A phenylalanine in a surface loop was the landmark of this site, with a pair of glutamates on one side and arginines on the other. The target was a cupin type-2 domain-containing protein from Actinomycetaceae, possibly just one domain of it, and the binder was a nanobody. Every structure here, and every gain, loss or tie, was estimated by computation rather than measured.

Target sequence: MTTHDTFVLRRNADMQREAREHMRDGAGTVHLTHILKPEEMFGRGRMFSEITLQPGESIGVHDHQGESEFYYILAGRGTYAVDDETFEVAAGDLTVVPDHHRHGIENTGDEPLVFIALILFTDDHE

Starting nanobody: QVQLVESGGGVVQAGGSLRLSCAASGSTDSILVTAWYRQAPGNVRRLVAAIIMSDGRTNYEDSVRGRFTISRDNAENTVSLQMNSLKPEDTAIYYCNVLQYDPDDDSATRSWGQGTQVTVSS

Structure prediction before any mutation:
């Protein structure tokens, strides 16, 4: 990572990578490349990451409270679930789960499903 | 779990200064960022200033840049907001917020203080 007092440049090779088994009670192992660290969002969000699912892998259905999550699909195909509905998604598609709703995603294709996940806080609090 | 206690609010004339403090206790080791938000009547909470606990980098809302300074004291688990050149528009409830990583939940989560009132009279 190259930094200056007023900006960040992070080379792909320097990004933090992790694997999470059964993410949100989903299937298989989810690979994440964290484009930003959560703290670098300065309290405005908590995730900006590239996610890869192999065929049959998934992020289980889960809810969001005080936040909204965005998936932007870079490659592959899959099935996106939101509340009681499902949709097929493919490269170039965007999904947005609103605050107080549930969603999940599965690679139902035969190639890697790669997408950007972004979580922003909505800050509507009592 | 972490508990947050704000202090330092009050009533001050325009042009004056106040220093807010946020004391964190409990499970403070995993705090990633501390932020101050404010909420004026009838509005949503808005981020005012944030500081990364590991390296001290800061970010400010444009309307407070140059007037407010966020700072940390990691030894005492406190974060302060020095507010100078206060304006009536700064009147709000100010909340301390932390983003804390929870390895058991595989995610970062937020915790809020109870808030402290700042009133700037003209």
């Amino acid at each position: 990572m190259t930094t200056h007092d007023t900006f960040v440049l992070r080379r792909n090779a320097d990004m933090q990578r992790e694997a999470r088994e059964h993410m949100r009670d989903g299937a298989g192992t989810v690979h994440l490349t964290h484009i930003l660290k959560p703290e670098e969002m300065f309290g405005r969000g908590r995730m900006f990451s590239e996610i890869t699912l192999q065929p049959g892998e998934s992020i289980g259905v889960h809810d969001h409270q005080g936040e909204s999550e965005f998936y932007y699909i870079l490659a592959g195909r899959g099935t996106y679930a939101v509340d009681d509905e499902t949709f097929e998604v493919a490269a170039g598609d965007l999904t947005v789960v609103p605050d107080h709703h549930r969603h999940g995603i599965e690679n139902t294709g035969d190639e890697p499903l790669v997408f950007i996940a972004l979580i922003l806080f909505t800050d509507d609090h009592e | 779990q972490v508990q947050l206690v704000e202090s330092g609010g009050g009533v001050v004339q325009a042009g004056g200064s106040l220093r807010l403090s946020c004391a964190a206790s409990g499970s403070t080791d995993s705090i990633l960022v501390t932020a101050w938000y404010r909420q004026a009547p009838g509005n949503v909470r808005r981020l005012v200033a944030a500081i990364i606990m590991s390296d001290g980098r800061t970010n400010y809302e444009d309307s407070v840049r140059g007037r407010f300074t966020i700072s940390r004291d990691n030894a005492e688990n406190t974060v302060s907001l020095q507010m100078n050149s206060l304006k009536p528009e700064d009147t709000a409830i100010y909340y301390c917020n932390v983003l804390q990583y929870d390895p058991d939940d595989d995610s970062a989560t937020r915790s809020w203080g109870q808030g402290t009132q700042v009133t700037v009279s003209s």

Numbering runs sequentially along each chain, with no antibody scheme. In the starting model, binder residues V33, A50, I52, R57 and N59 surrounded target F42, while CDR3 reached target R20, P38, R46 and F121. Each variant was built on and compared with the best design so far, called the baseline.

## Variant 1: A108N

Binder A108, in CDR3, lay against target R46 and hydrogen-bonded to it through its backbone. With asparagine there, computed binding went down sharply. No reliable pose emerged, so it is only a guess that the larger polar group fitted badly.

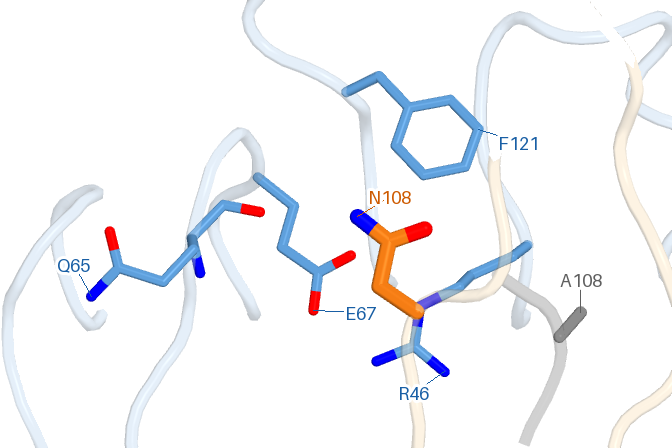
A108N laid onto the earlier design's pose, with the old side chain gray, the new one orange, and target R46, Q65, E67 and F121 blue. Throughout, dashed lines are the polar contacts of just the one model drawn; the text follows the consensus of the predictions, so the two can differ.

## Variant 2: D106N

D106, also in CDR3, touched target R20 and made a backbone hydrogen bond to it. The asparagine variant ranked far lower and could not be placed with confidence. Asparagine keeps roughly the shape of aspartate but is neutral, which suggests that negative charge mattered near the arginine.

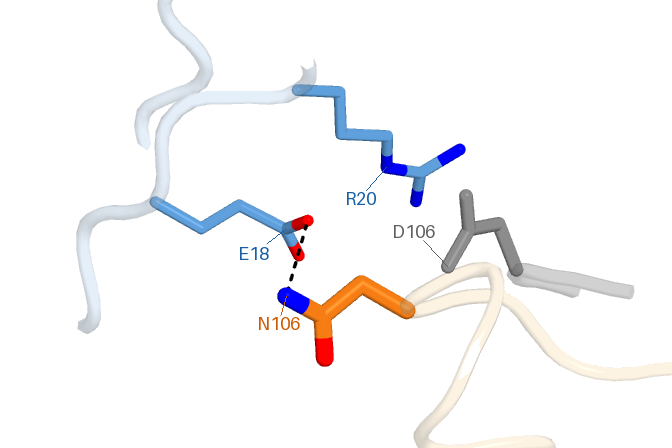
D106N beside target E18 and R20.

## Variant 3: D106Y

Tyrosine replaced the same aspartate against target R20. The predicted effect was negative. The ring still rested on R20, but the backbone hydrogen bond disappeared, as did the salt bridge from binder R57 to target E40. Aromatic packing was apparently no substitute for the acid.

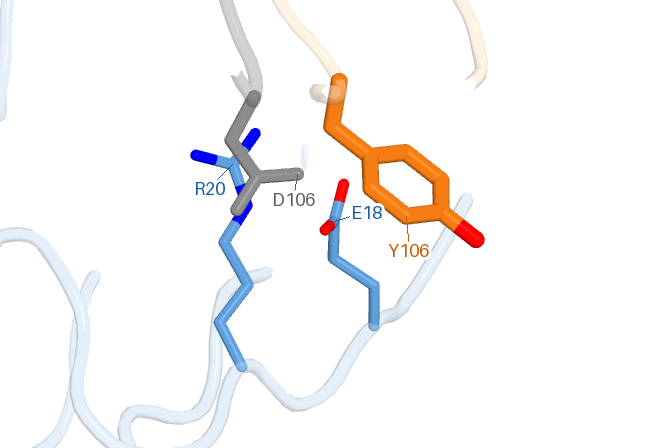
D106Y with target E18 and R20.

## Variant 4: A50I/A108Y

Two binder alanines grew: A50 in CDR2, which touched target F42, and A108, next to target R46. The result was a poorer predicted binder.

I50 still met F42, and Y108 kept the R46 contacts while adding target P38. However, binder I52 left F42, binder Y37 lost its hydrogen bond to target G43, and binder R57 lost its bridge to target E40. Extra bulk may have displaced these neighbours, though neither change was tested alone.

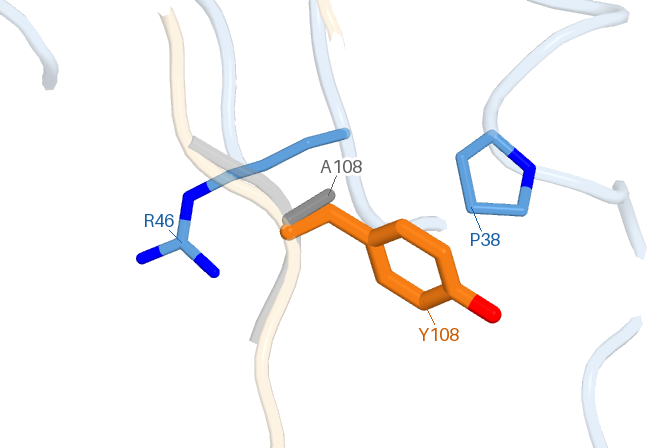
A108Y with target P38 and R46.

## Variant 5: R110W

In CDR3, R110 formed a salt bridge with target D123, leaned on target F121 and hydrogen-bonded to the backbone of target G66. Tryptophan here ranked far below the baseline. The model found no convincing pose, perhaps because the bulky, rigid indole could not follow arginine's path.

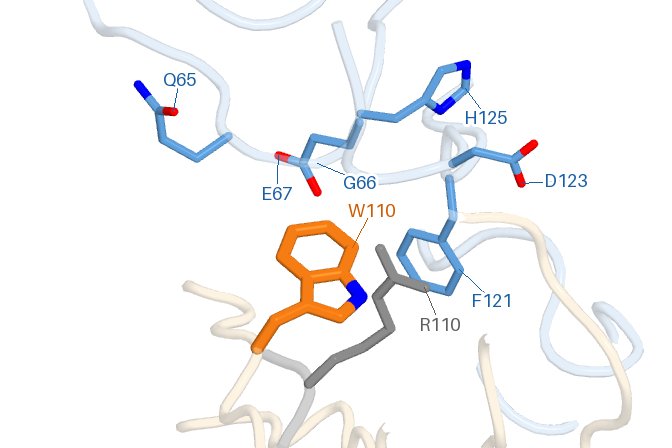
R110W among target residues including G66, F121 and D123.

## Variant 6: A50W/D106W

Tryptophans replaced binder A50, beside target F42, and binder D106, beside target R20. Computed binding fell steeply, leaving no trustworthy pose. Losing the acid had already been costly, so the result says little about A50W itself.

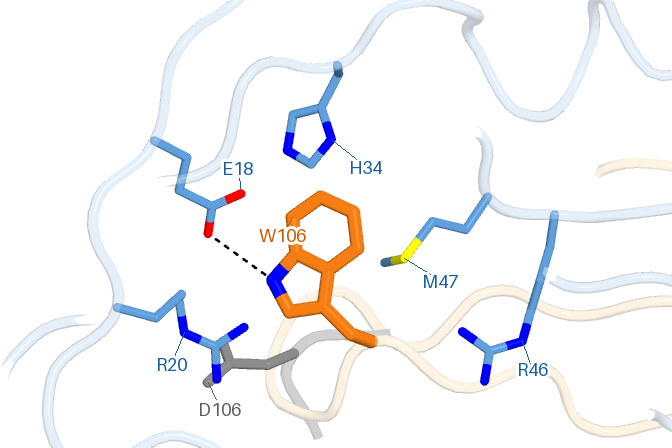
D106W with target E18, R20, H34, R46 and M47.

## Variant 7: L32G

L32, in CDR1, only grazed P38 and E39 on a target helix. With its side chain removed, the design ranked higher and became the baseline.

G32 hardly touched E39, but the nanobody shifted. Binder Y101 reached target P38, binder D106 gained a backbone hydrogen bond to target R24, and binder R65 paired with target D5. The bridge from binder R110 to target D123 was lost. Glycine's small size or flexibility probably allowed this new seating.

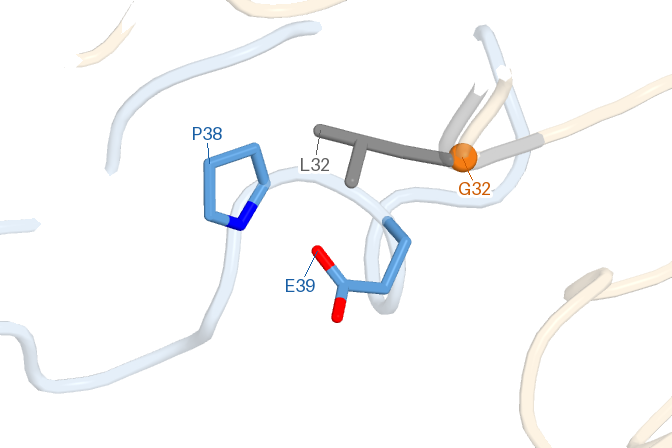
L32G next to target P38 and E39.

## Variant 8: D105R

This change reversed the charge of D105, a CDR3 residue with no consistent target contact. Computed binding went up, and D105R joined L32G in the baseline.

R105 merely brushed target R24. Elsewhere, binder A108 met target F121 and binder R110 hydrogen-bonded to the backbone of target G43, while binder R65 let go of target D5. The arginine's own contact does not explain the gain, which may have come from an adjustment of the loop.

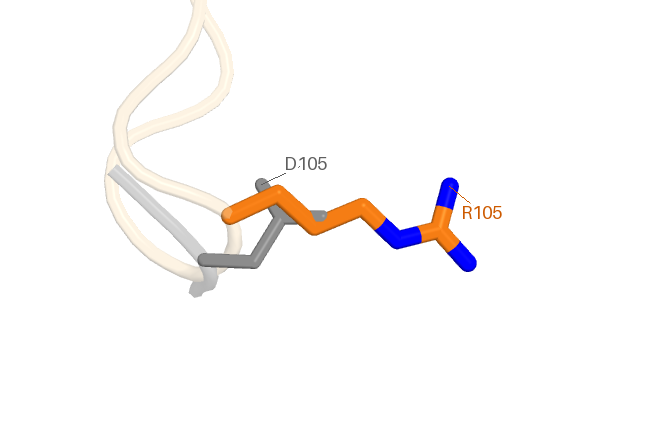
D105R, with no target residue close enough to draw.

## Variant 9: G32L

Leucine returned to binder position 32, where glycine had only skimmed target E39. The predicted effect was strongly negative.

L32 pressed on target P38 and the pose moved again. Framework residues Y37, R45 and L47 gained contacts, but binder V33 came off target F42 and binder R57 came off target E40. This supports the idea that leucine obstructed the preferred seating.

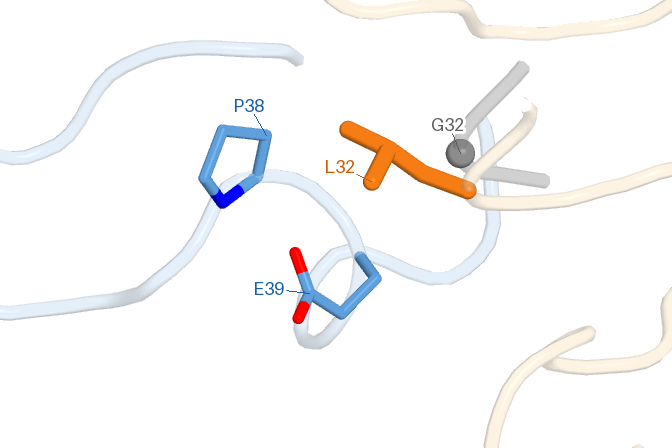
G32L next to target P38 and E39.

## Variant 10: R110Y

In this baseline, binder R110 made just a hydrogen bond to the backbone of target G43. Changing it to tyrosine gave a poorer predicted binder. Y110 kept that bond and added packing against target F121, H125 and E126, so the contacts do not account for the drop.

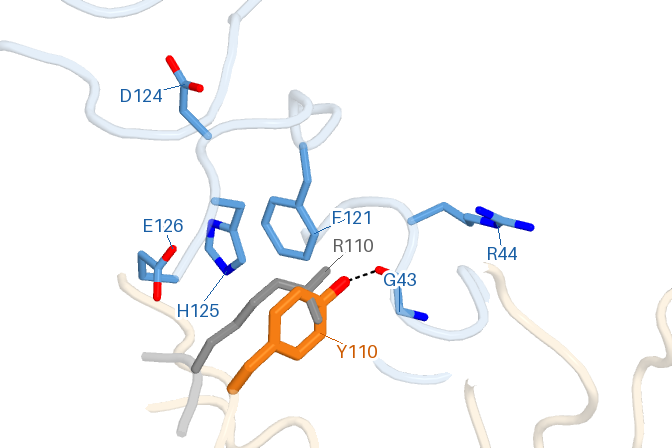
R110Y with target residues including G43, F121, H125 and E126.

## Variant 11: I52L/S107D

I52, in CDR2, sat against target E39, E40 and F42, while S107, in CDR3, lightly touched target R46. Together the two changes ranked much lower.

Both new residues kept the same partners, and binder L47 gained contact with target R44, leaving no obvious cause. Leucine's different branching or another acid in CDR3 could have been responsible, but the two cannot be separated.

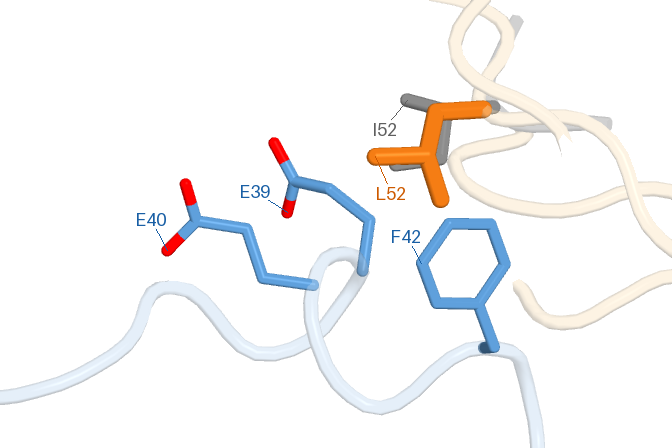
I52L against target E39, E40 and F42.

## Variant 12: N59Y

N59 was one of the CDR2 residues lining target F42. Tyrosine left computed binding about level and was not kept. Y59 retained F42 and added both packing and a hydrogen bond with target R44, contacts that seemingly brought little net benefit.

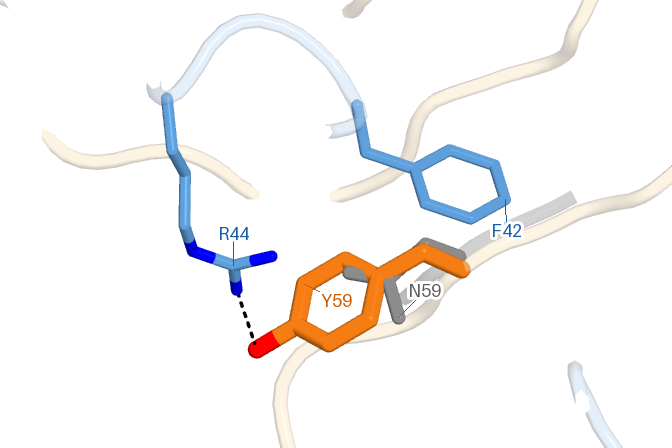
N59Y with target F42 and R44.

## Variant 13: L99T/D104E

Both changes were in CDR3, where L99 touched target G43 and F121 and D104 had no lasting partner. The variant was a better predicted binder, and both were carried forward.

T99 kept F121 but left G43, E104 still had no stable contact, and binder Y101 gained a hydrogen bond to the backbone of target P38. The smaller threonine may have let the loop settle, although the credit belongs to the pair.

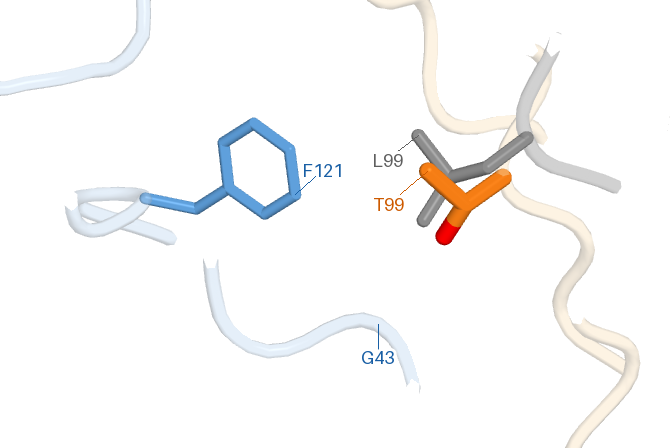
L99T with target G43 and F121.

## Variant 14: N59F

Binder N59, still against target F42, became phenylalanine. The predicted effect was neutral, and the baseline stood. F59 stayed on F42, while binder L47 and W112 picked up target R44 and E126, respectively. As with tyrosine, the position seemed to accept a ring without rewarding it.

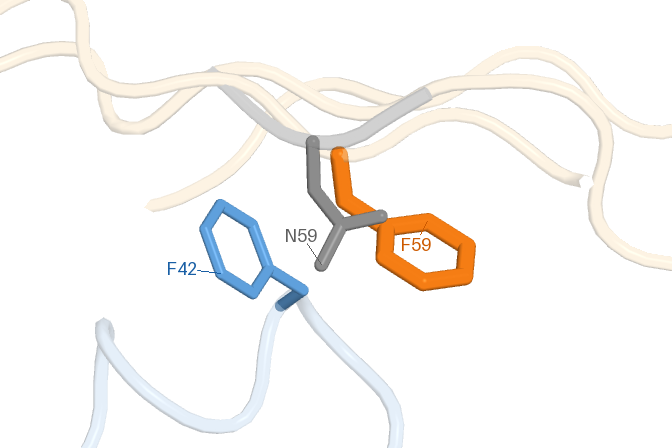
N59F beside target F42.

## Variant 15: D106A

By now, binder D106 formed salt bridges with target R20, R24 and R46, plus backbone hydrogen bonds to R24 and R46. Trimming it to alanine sent computed binding down.

The backbone bonds survived, and binder P103 and E104 gained backbone hydrogen bonds to target R20, but the salt bridges were gone. That again points to the value of a carboxylate among these arginines.

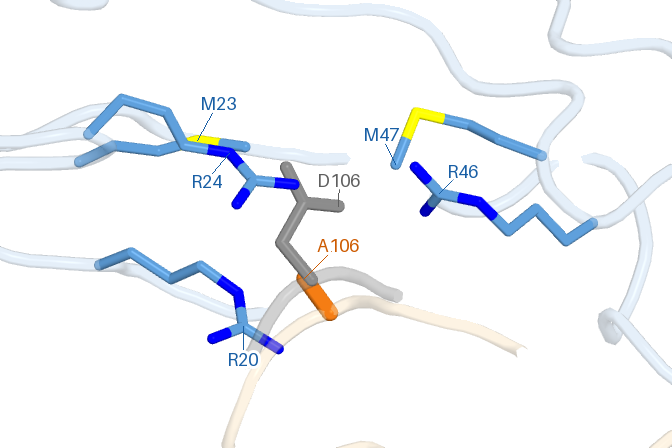
D106A with target R20, M23, R24, R46 and M47.

## Variant 16: R110Y

Tyrosine was tried again, on a baseline where binder R110 touched target F121 and bridged to target D123 as well as bonding to target G43. It ranked about the same, so arginine stayed.

Y110 kept G43 and F121, lost D123, and packed against target H125 and E126, with a backbone-to-backbone hydrogen bond to E126. Binder A108 also gained a backbone hydrogen bond to H125. These bonds, not seen in variant 10, may explain why the same change was tolerated here.

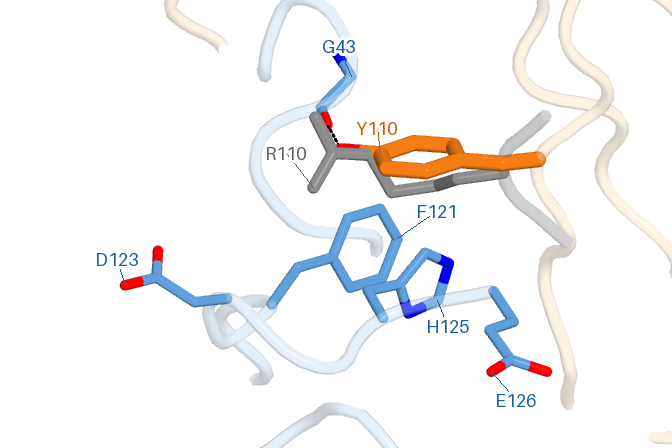
R110Y with target G43, F121, D123, H125 and E126.

## The resulting design and what the target wants

The best design carried L32G/L99T/D104E/D105R. It ranked far higher than the start, and its interface was predicted with confidence.

Final nanobody: QVQLVESGGGVVQAGGSLRLSCAASGSTDSIGVTAWYRQAPGNVRRLVAAIIMSDGRTNYEDSVRGRFTISRDNAENTVSLQMNSLKPEDTAIYYCNVTQYDPERDSATRSWGQGTQVTVSS

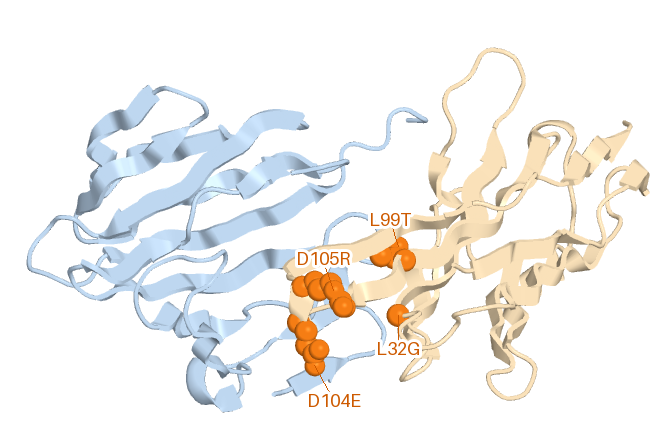
The whole final complex, with the target pale blue, the binder pale orange and the side chains that differ from the start as orange spheres.

The predictions favored a binder that cups target F42 with V33, A50, I52 and N59, while its R57 pairs with target E40. Compact hydrophobic side chains suited this patch. Variants that enlarged A50 or altered I52 ranked lower, though always alongside another change, and aromatic rings at position 59 gained nothing.

In CDR3, the clearest preference was for aspartate at 106, facing target R20, R24 and R46; every replacement lowered computed binding. Binder Y101 held target P38, and binder T99, A108 and R110 gathered around target F121. Alanine remained the favored choice at 108 and arginine at 110, where tyrosine at best tied. Arginine at 105 and the T99/E104 pair were also favored, probably through effects on the loop.

The changes to avoid, by these predictions, were removing the charge at 106, putting asparagine at 108 or tryptophan at 110, and restoring leucine at 32, where glycine appeared to give the nanobody room to settle.